# Fitting an antibody Fv to Campylobacter Cpp29

The site on Campylobacter Cpp29 posed a mixed chemical problem: aromatic and aliphatic side chains lay among acidic and basic ones, so a binder had to cover nonpolar surface without stranding polar groups. All structures and binding outcomes here were computed, and none was measured.

Target, possibly one domain of the protein: MLGTRFELDEEKILRENEYDLEDIYAKIEELATKRAGLTKVSKNHYEFRGEKNAQAHLGILVFNCLKHCDWFAKNVKTWEWLGDSNDENYVGDLIALFKKDKENVIWQ

Starting Fv: VH: EVQLLESGGGLVQPGGSLRLSCAASGFTLSIAPVSWVRQAPGKGLEWVSTIISPLGSSYDAESVKGRFTISRDNSKNTLYLQMNSLRAEDTAVYYCAKDPGFDTSRDNDDDDVPWGQGTLVTVSS VL: QSALTQPRSVSGSPGQSVTISCTGTRSDFGYAYFVSWYQQHPGKAPKVIIYDVDRRNSGVPDRFSGSKSGNTASLTISGLQAEDEADYYCSALTSDGVLFGGGTKVTVL

Folding the sequences together gives this model.
């Protein structure tokens, strides 16, 4: 199954008090489930999966939604693309990927 | 300047092969979902194939599965479509597109990439 | 899998409004977040005018607007002008891949 998982810097979020932590989790869940059509499958609130045709849905969440959210980019510690049609155990580092684009100010 | 430029179309007999190219400039292909979309003469738009994952895996419309292979060469910033076992119904103008129909970026005036003019594939005996 | 349903044609006089419907047949399409509209003039490539149901693409006049209710999305062109005469396509992401509507020809009388 394809998916994504992330870890937020909760200590930073709480310390800086710019955003409510539960509001951030609620917004991510809204984007992942209602907008991208993925399913929350997580022991820790931060893993979302899809099955058939999930590549497109996952791409929407990753490239069209969260990649462009500065409140996510400045507070995420790890962010991974999980699985591939040729390697179900694939794990891709999305933060490293987006930092390669020097033109993208949000991830610099 | 941001653009996509398709090439490689032509006349081919049924059962033949062609390889289409789509050169991207002004943005990096490997960090965005990219697709081929085709339009038969006088007909509507039809999705063909998409690369969306960071590893470069693809998914295909059922009508082309097993016959067409989408690929990406990141060093040349170029998308390809290898078309094999061509049929008359594959006759169309082929466009490459970033995020076909699903650009949901909220901040993205500069990430809008116009479709190119396409490349015509004609499959005829 | 079924295509999205659009009327074959609509027409209006300059200054009037026209509305194009786009109806999906499956409730799992998530149409609130995935519907886009393309404009295509004869001999030209399609271009995105509306994305994410109701967001205008850069450079698109505000007389173009999108909306969605249930399984039907709509494109409205108010203050119709001669250059709006074109083919219009909706698209949506589905569990079976990307679907396009059959296209609607807008004629300016």
């Amino acid at each position: 199954m394809l998916g994504t998982r992330f870890e937020l810097d909760e200590e930073k979020i709480l310390r800086e008090n710019e955003y409510d932590l539960e509001d951030i989790y609620a917004k991510i869940e809204e984007l992942a489930t209602k907008r991208a059509g993925l399913t929350k499958v997580s022991k820790n609130h931060y893993e979302f999966r899809g099955e058939k045709n999930a590549q497109a849905h996952l791409g929407i969440l990753v490239f069209n939604c969260l990649k462009h959210c500065d409140w996510f980019a400045k507070n995420v510690k790890t962010w991974e693309w999980l699985g591939d049609s040729n390697d179900e155990n694939y794990v891709g580092d999305l933060i490293a990927l987006f930092k390669k684009d020097k033109e993208n100010v949000i991830w610099q | 300047e941001v653009q996509l430029l398709e090439s490689g179309g032509g006349l081919v007999q049924p059962g033949g092969s062609l390889r289409l190219s789509c050169a991207a400039s002004g943005f990096t292909l490997s960090i965005a979902p990219v697709s081929w979309v085709r339009q038969a003469p006088g007909k509507g738009l039809e999705w063909v194939s998409t690369i969306i994952s960071p590893l470069g895996s693809s998914y295909d419309a059922e009508s082309v599965k097993g016959r067409f292979t989408i690929s990406r060469d990141n060093s040349k910033n170029t998308l390809y479509l290898q078309m094999n076992s061509l049929r008359a119904e594959d006759t169309a103008v082929y466009y490459c597109a970033k995020d076909p129909g699903f650009d949901t970026s909220r901040d993205n005036d500069d990430d809008d990439v116009p479709w190119g003019q396409g490349t015509l594939v004609t499959v005829s005996s | 899998q079924s295509a999205l349903t659009q009327p074959r044609s609509v027409s209006g006089s300059p200054g009037q409004s026209v509305t194009i419907s786009c109806t999906g047949t499956r409730s799992d399409f998530g149409y609130a977040y995935f519907v886009s509209w393309y404009q295509q003039h004869p001999g030209k490539a399609p271009k995105v005018i509306i994305y994410d149901v109701d967001r205008r693409n850069s450079g698109v006049p505000d007389r173009f607007s999108g909306s969605k209710s249930g399984n039907t999305a709509s494109l409205t062109i108010s203050g119709l002008q001669a250059e709006d005469e074109a083919d219009y396509y909706c698209s949506a992401l589905t569990s079976d891949g990307v679907l396009f509507g059959g296209g609607t020809k807008v004629t300016v009388l």

Numbering runs sequentially along each chain. Binder residues are labelled heavy or light, and all others belong to the target. Each mutant was built from and compared with the working design, the best so far.

## 1. CDR-H2

Heavy P54A with heavy L55I was predicted to impair binding severely. Heavy Pro54 had rested against Trp81 and Leu97, and heavy Leu55 against Asp84 and Tyr90. The mutant could not be placed reliably, so any loss of loop rigidity or packing remained conjecture.

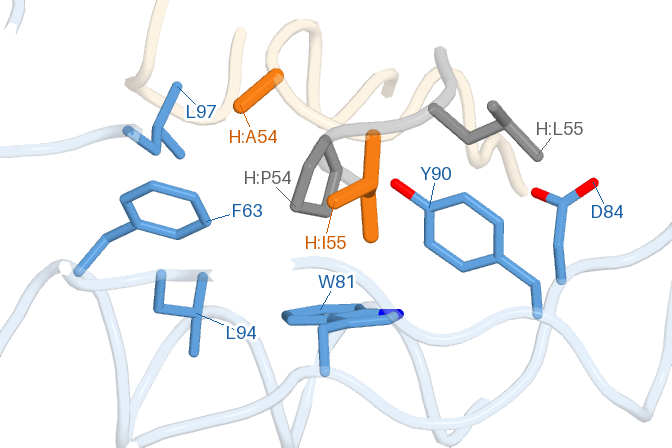
Heavy P54A and L55I near Trp81, Tyr90 and Leu97, with old side chains gray, new ones orange and target residues blue. Dashes in these pictures mark polar contacts in a single prediction; the description keeps to bonds found in a majority of the models.

## 2. CDR-H3 and CDR-L3

Heavy R106S and light V98N were together predicted to improve binding, and became part of the working design. Heavy Arg106 had lacked a stable partner, whereas the serine hydrogen-bonded to Asp101 and touched Glu103 and Asn104. Neither residue at light 98 made lasting contact. A small hydroxyl plausibly suited this polar loop, but the pose also shifted, leaving the cause uncertain.

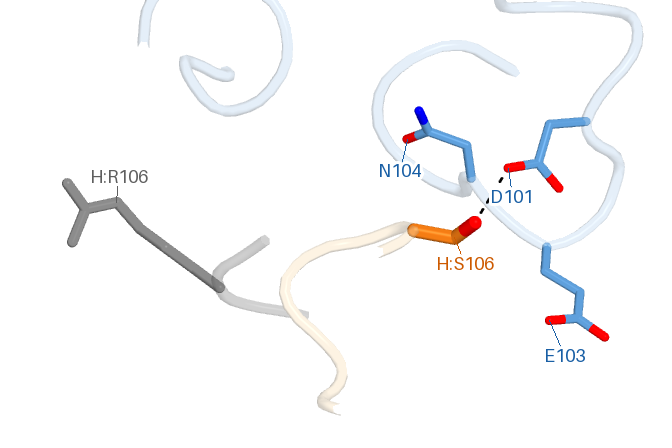
Heavy R106S beside Asp101, Glu103 and Asn104, with the old binder overlaid on the new pose.

## 3. CDR-H3 and CDR-L1

Combining heavy F102K with light Y33V brought a large predicted impairment of binding. Heavy Phe102 had covered Ala56, Gly59 and Ile60, while light Tyr33 lay against Arg35. No dependable pose emerged. Losing both rings and offering a charge to a nonpolar helix face were plausible costs.

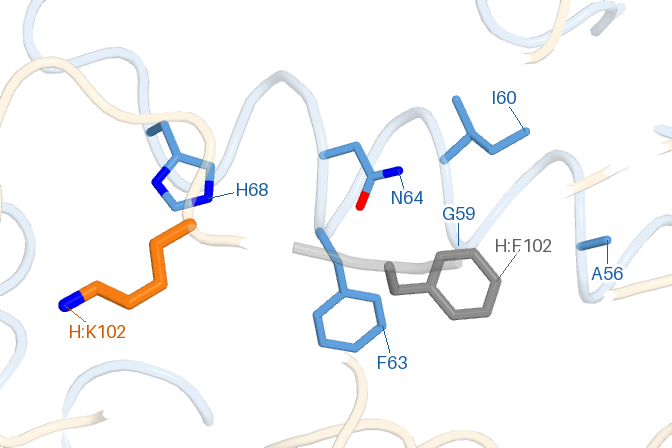
Heavy F102K, overlaid on the earlier pose, near Ala56, Gly59 and Ile60.

## 4. CDR-H1 and CDR-H3

With heavy P33I and heavy T104E, binding was predicted to be greatly impaired. Heavy Pro33 had packed against Phe63, and heavy Thr104 had only grazed Lys67. The mutant's placement was too uncertain to explain the result.

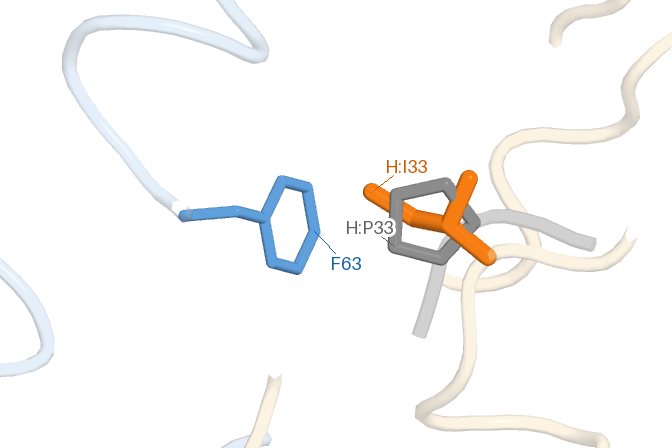
Heavy P33I, overlaid on the earlier pose, beside Phe63.

## 5. CDR-H2 and CDR-H3

Heavy I52M plus heavy F102Y was predicted to impair binding sharply. The methionine kept the isoleucine's contacts with Gln55 and Trp81 and added Ala56, Gly59 and Phe63. The tyrosine, however, left the phenylalanine's seat on Ala56, Gly59 and Ile60 for Arg35, Asn64 and Cys65. Backbone hydrogen bonds to Asp84 and Asn64 disappeared, suggesting that extra packing did not repay the rearrangement.

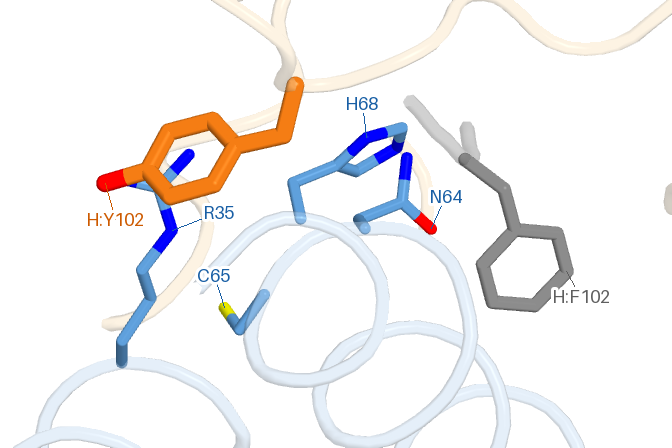
Heavy F102Y near Arg35, Asn64 and Cys65, with the old binder overlaid on the new pose.

## 6. CDR-H2

The mutant carrying heavy L55G and heavy S57M was predicted to improve binding and became the working design. Glycine traded the leucine's packing on Asp84 and Tyr90 for a backbone hydrogen bond to Tyr90. Methionine gave up the serine's side-chain bond to Asp84, kept the backbone one, and spread across Leu2, Gln55, Asp84 and Ser85. Heavy Pro54 also reached Leu94, so the pair may have seated the loop more closely.

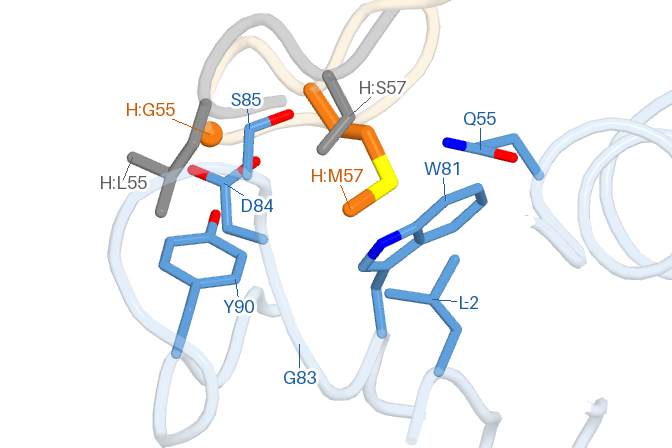
Heavy L55G and S57M among Leu2, Gln55, Asp84, Ser85 and Tyr90.

## 7. CDR-H3 and CDR-L3

A severe impairment of binding was predicted for heavy G101V with light L93I. Heavy 101 kept its backbone bond to Asn64, and light 93 still touched Ala56 and Ile60. Heavy Asp103, though, lost backbone bonds to Asn64 and Lys67, possibly because CDR-H3 needed glycine's conformational freedom.

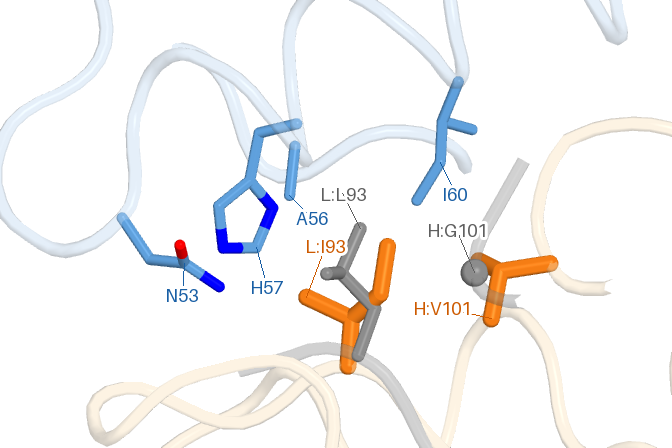
Light L93I and heavy G101V, with Ala56 and Ile60 drawn and the old binder overlaid on the new pose.

## 8. CDR-H1 and CDR-H2

Heavy S30Y and heavy S53D were jointly predicted to impair binding. The tyrosine firmed up a faint contact with Lys100. Heavy Ser53 had touched Trp81 and hydrogen-bonded to Asp84, but the aspartate merely brushed Phe63 and Leu97, and heavy Met57 lost its bond to Asp84. Replacing a hydrogen-bond donor with an acid probably suited that carboxylate poorly.

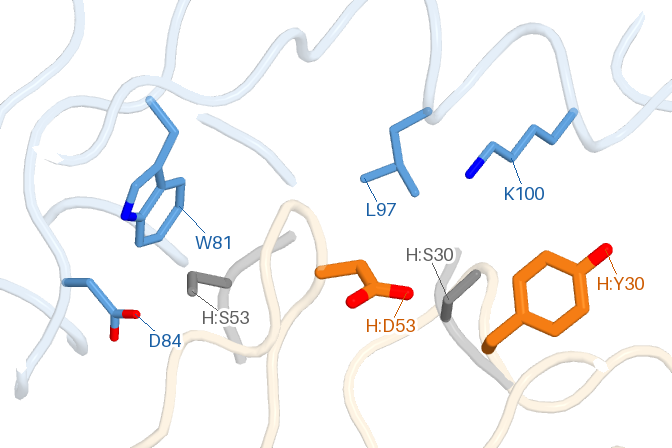
Heavy S53D and S30Y near Trp81, Asp84, Leu97 and Lys100.

## 9. CDR-H2

Pairing heavy P54Y with heavy G55F was predicted to impair binding greatly. The tyrosine met Lys100 instead of the proline's partners, Trp81, Leu94 and Leu97. The phenylalanine took over that patch but lacked the glycine's bond to Tyr90, and heavy Phe102 lost Ile60. Two large rings seemed to displace the loop.

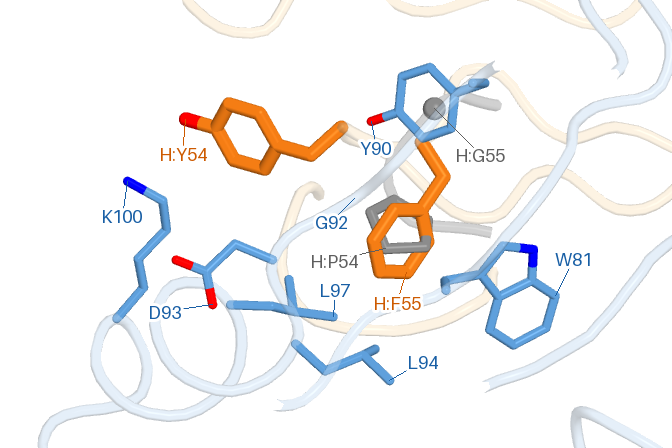
Heavy P54Y and G55F near Trp81, Tyr90, Leu94, Leu97 and Lys100.

## 10. CDR-H2

Heavy P54Y, now with heavy M57Y, was predicted to leave binding badly impaired. The substitutions replaced the proline on Trp81 and the flexible methionine spanning Leu2 to Ser85. Crowding was conceivable, but there was no trustworthy pose to inspect.

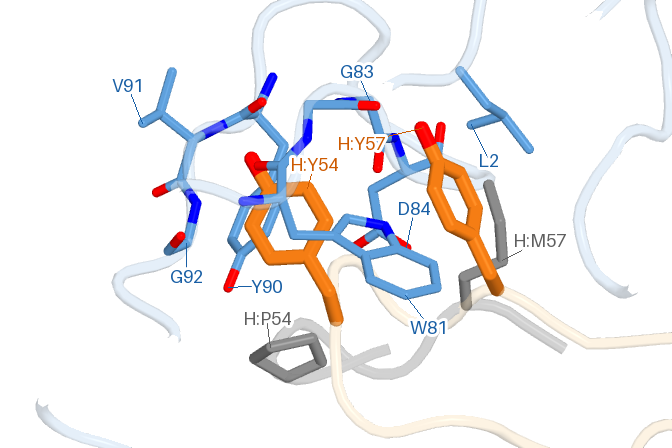
Heavy P54Y and M57Y, overlaid on the earlier pose, near Leu2, Trp81, Asp84 and Tyr90.

## 11. CDR-H1 and CDR-H3

For heavy S30P with heavy T104V, the prediction was strongly impaired binding. Both sites had been marginal: heavy 30 still skimmed Leu97, and heavy 104 lost a faint contact with Lys67. Backbone bonds from heavy Ser58 to Ser85 and heavy Asp103 to Lys67 vanished, hinting at an indirect effect on loop shape.

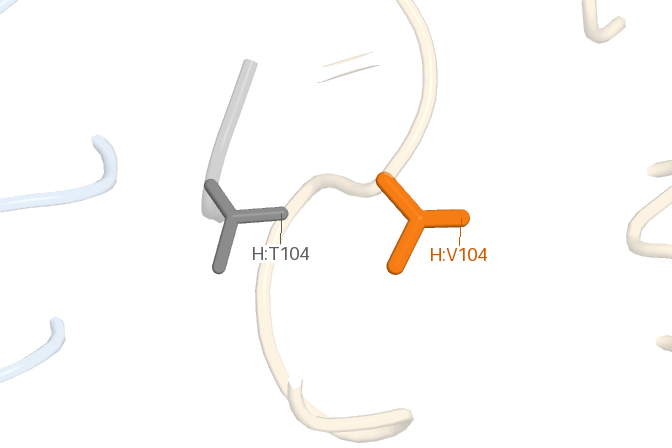
Heavy T104V, with the old binder overlaid on the new pose and no target residue close enough to draw.

## 12. CDR-H2 and CDR-H3

Heavy Y59F alongside heavy G101R was predicted to impair binding by a wide margin. The phenylalanine retained Gln55 and added Trp81, but the arginine lost the glycine's bond to Asn64 and found no stable partner. The pose moved, and heavy Pro54 left Trp81 and Leu94. As with valine, a side chain at heavy 101 may have disturbed the loop.

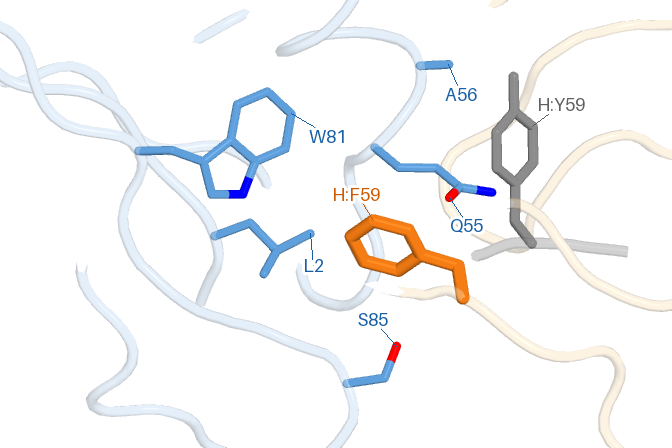
Heavy Y59F near Gln55, Ala56 and Trp81.

## 13. CDR-H3 and CDR-L1

Binding was predicted to improve with heavy S105G and light F34E, and both joined the working design. Light Phe34 had scarcely reached Asn64, whereas the glutamate hydrogen-bonded to it, formed a salt bridge with Arg35 and packed against Ile60. Heavy 105 lost its backbone bond to Lys67, while heavy Asp103 exchanged its own for a salt bridge. Charge pairing plausibly outweighed heavy Asp111's new proximity to Glu103.

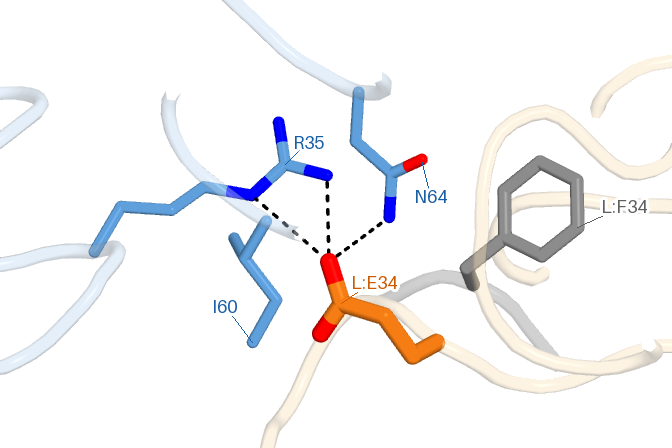
Light F34E beside Arg35, Ile60 and Asn64.

## 14. CDR-H3 and CDR-L3

Heavy T104D with light L93I produced a large predicted impairment of binding. Heavy Thr104 had made no consistent contact, and light Leu93 had touched Ile60. The mutant had no reliable pose, and those contacts did not explain so large a change.

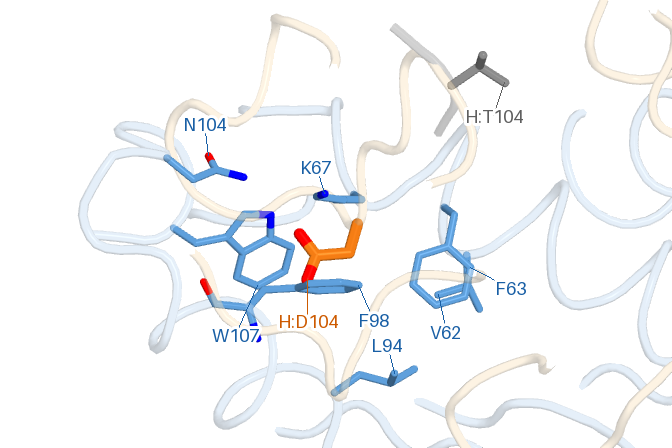
Heavy T104D, overlaid on the earlier pose, near Phe63, Lys67 and Phe98.

## 15. CDR-H2 and CDR-H3

Together, heavy P54I and heavy F102Y were predicted to impair binding severely. Isoleucine preserved the proline's three partners, but tyrosine again abandoned Ala56, Gly59 and Ile60, making only glancing contacts elsewhere. The pose shifted, pulling heavy Ile31 and heavy Pro33 from their partners. The added hydroxyl may have been unwelcome on that nonpolar patch.

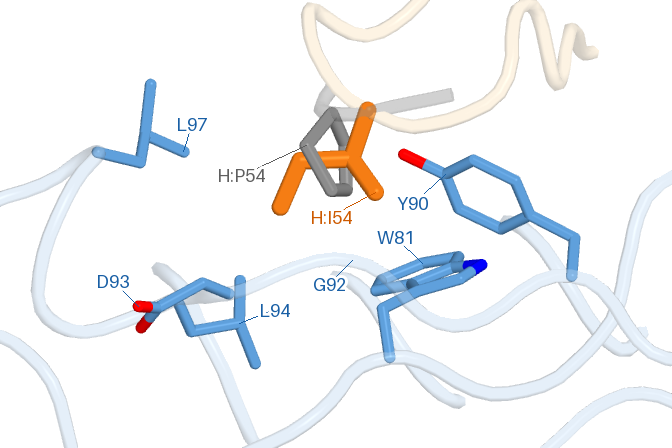
Heavy P54I against Trp81, Leu94 and Leu97.

## What the predictions favored

The best design was mutant 13, carrying heavy L55G, S57M, S105G and R106S with light F34E and V98N. Its interface was confidently modelled, and its predicted binding was greatly improved over the start.

Final Fv: VH: EVQLLESGGGLVQPGGSLRLSCAASGFTLSIAPVSWVRQAPGKGLEWVSTIISPGGMSYDAESVKGRFTISRDNSKNTLYLQMNSLRAEDTAVYYCAKDPGFDTGSDNDDDDVPWGQGTLVTVSS VL: QSALTQPRSVSGSPGQSVTISCTGTRSDFGYAYEVSWYQQHPGKAPKVIIYDVDRRNSGVPDRFSGSKSGNTASLTISGLQAEDEADYYCSALTSDGNLFGGGTKVTVL

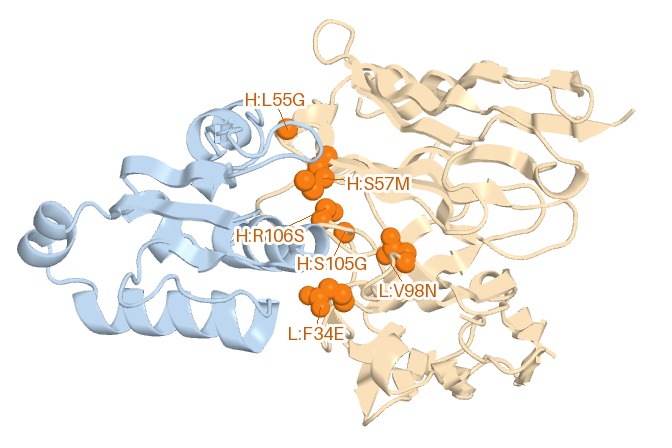
The final complex, with the target pale blue, the binder pale orange and side chains differing from the start as orange spheres.

Substitutions always came in pairs, so individual preferences remained inferences. The predictions favored compact nonpolar residues on the hydrophobic surface: heavy Pro54 on Trp81, Leu94 and Leu97, heavy Ile52 and heavy Pro33 on Phe63, and heavy Ile31 on Leu97. They also favored heavy Phe102 and light Leu93 on Ile60, and glycine at heavy 55 paired with flexible methionine at heavy 57.

Polar anchors completed the fit, with light Glu34 meeting Arg35, heavy Asp103 and heavy Asp110 meeting Lys67, and backbone bonds reaching Asn64 and Asp84. The predictions disfavored mutants with large rings at heavy 54, 55 or 57, an acid at heavy 53, isoleucine at light 93, or any tested replacement of heavy Pro54, Gly101, Phe102 or Thr104.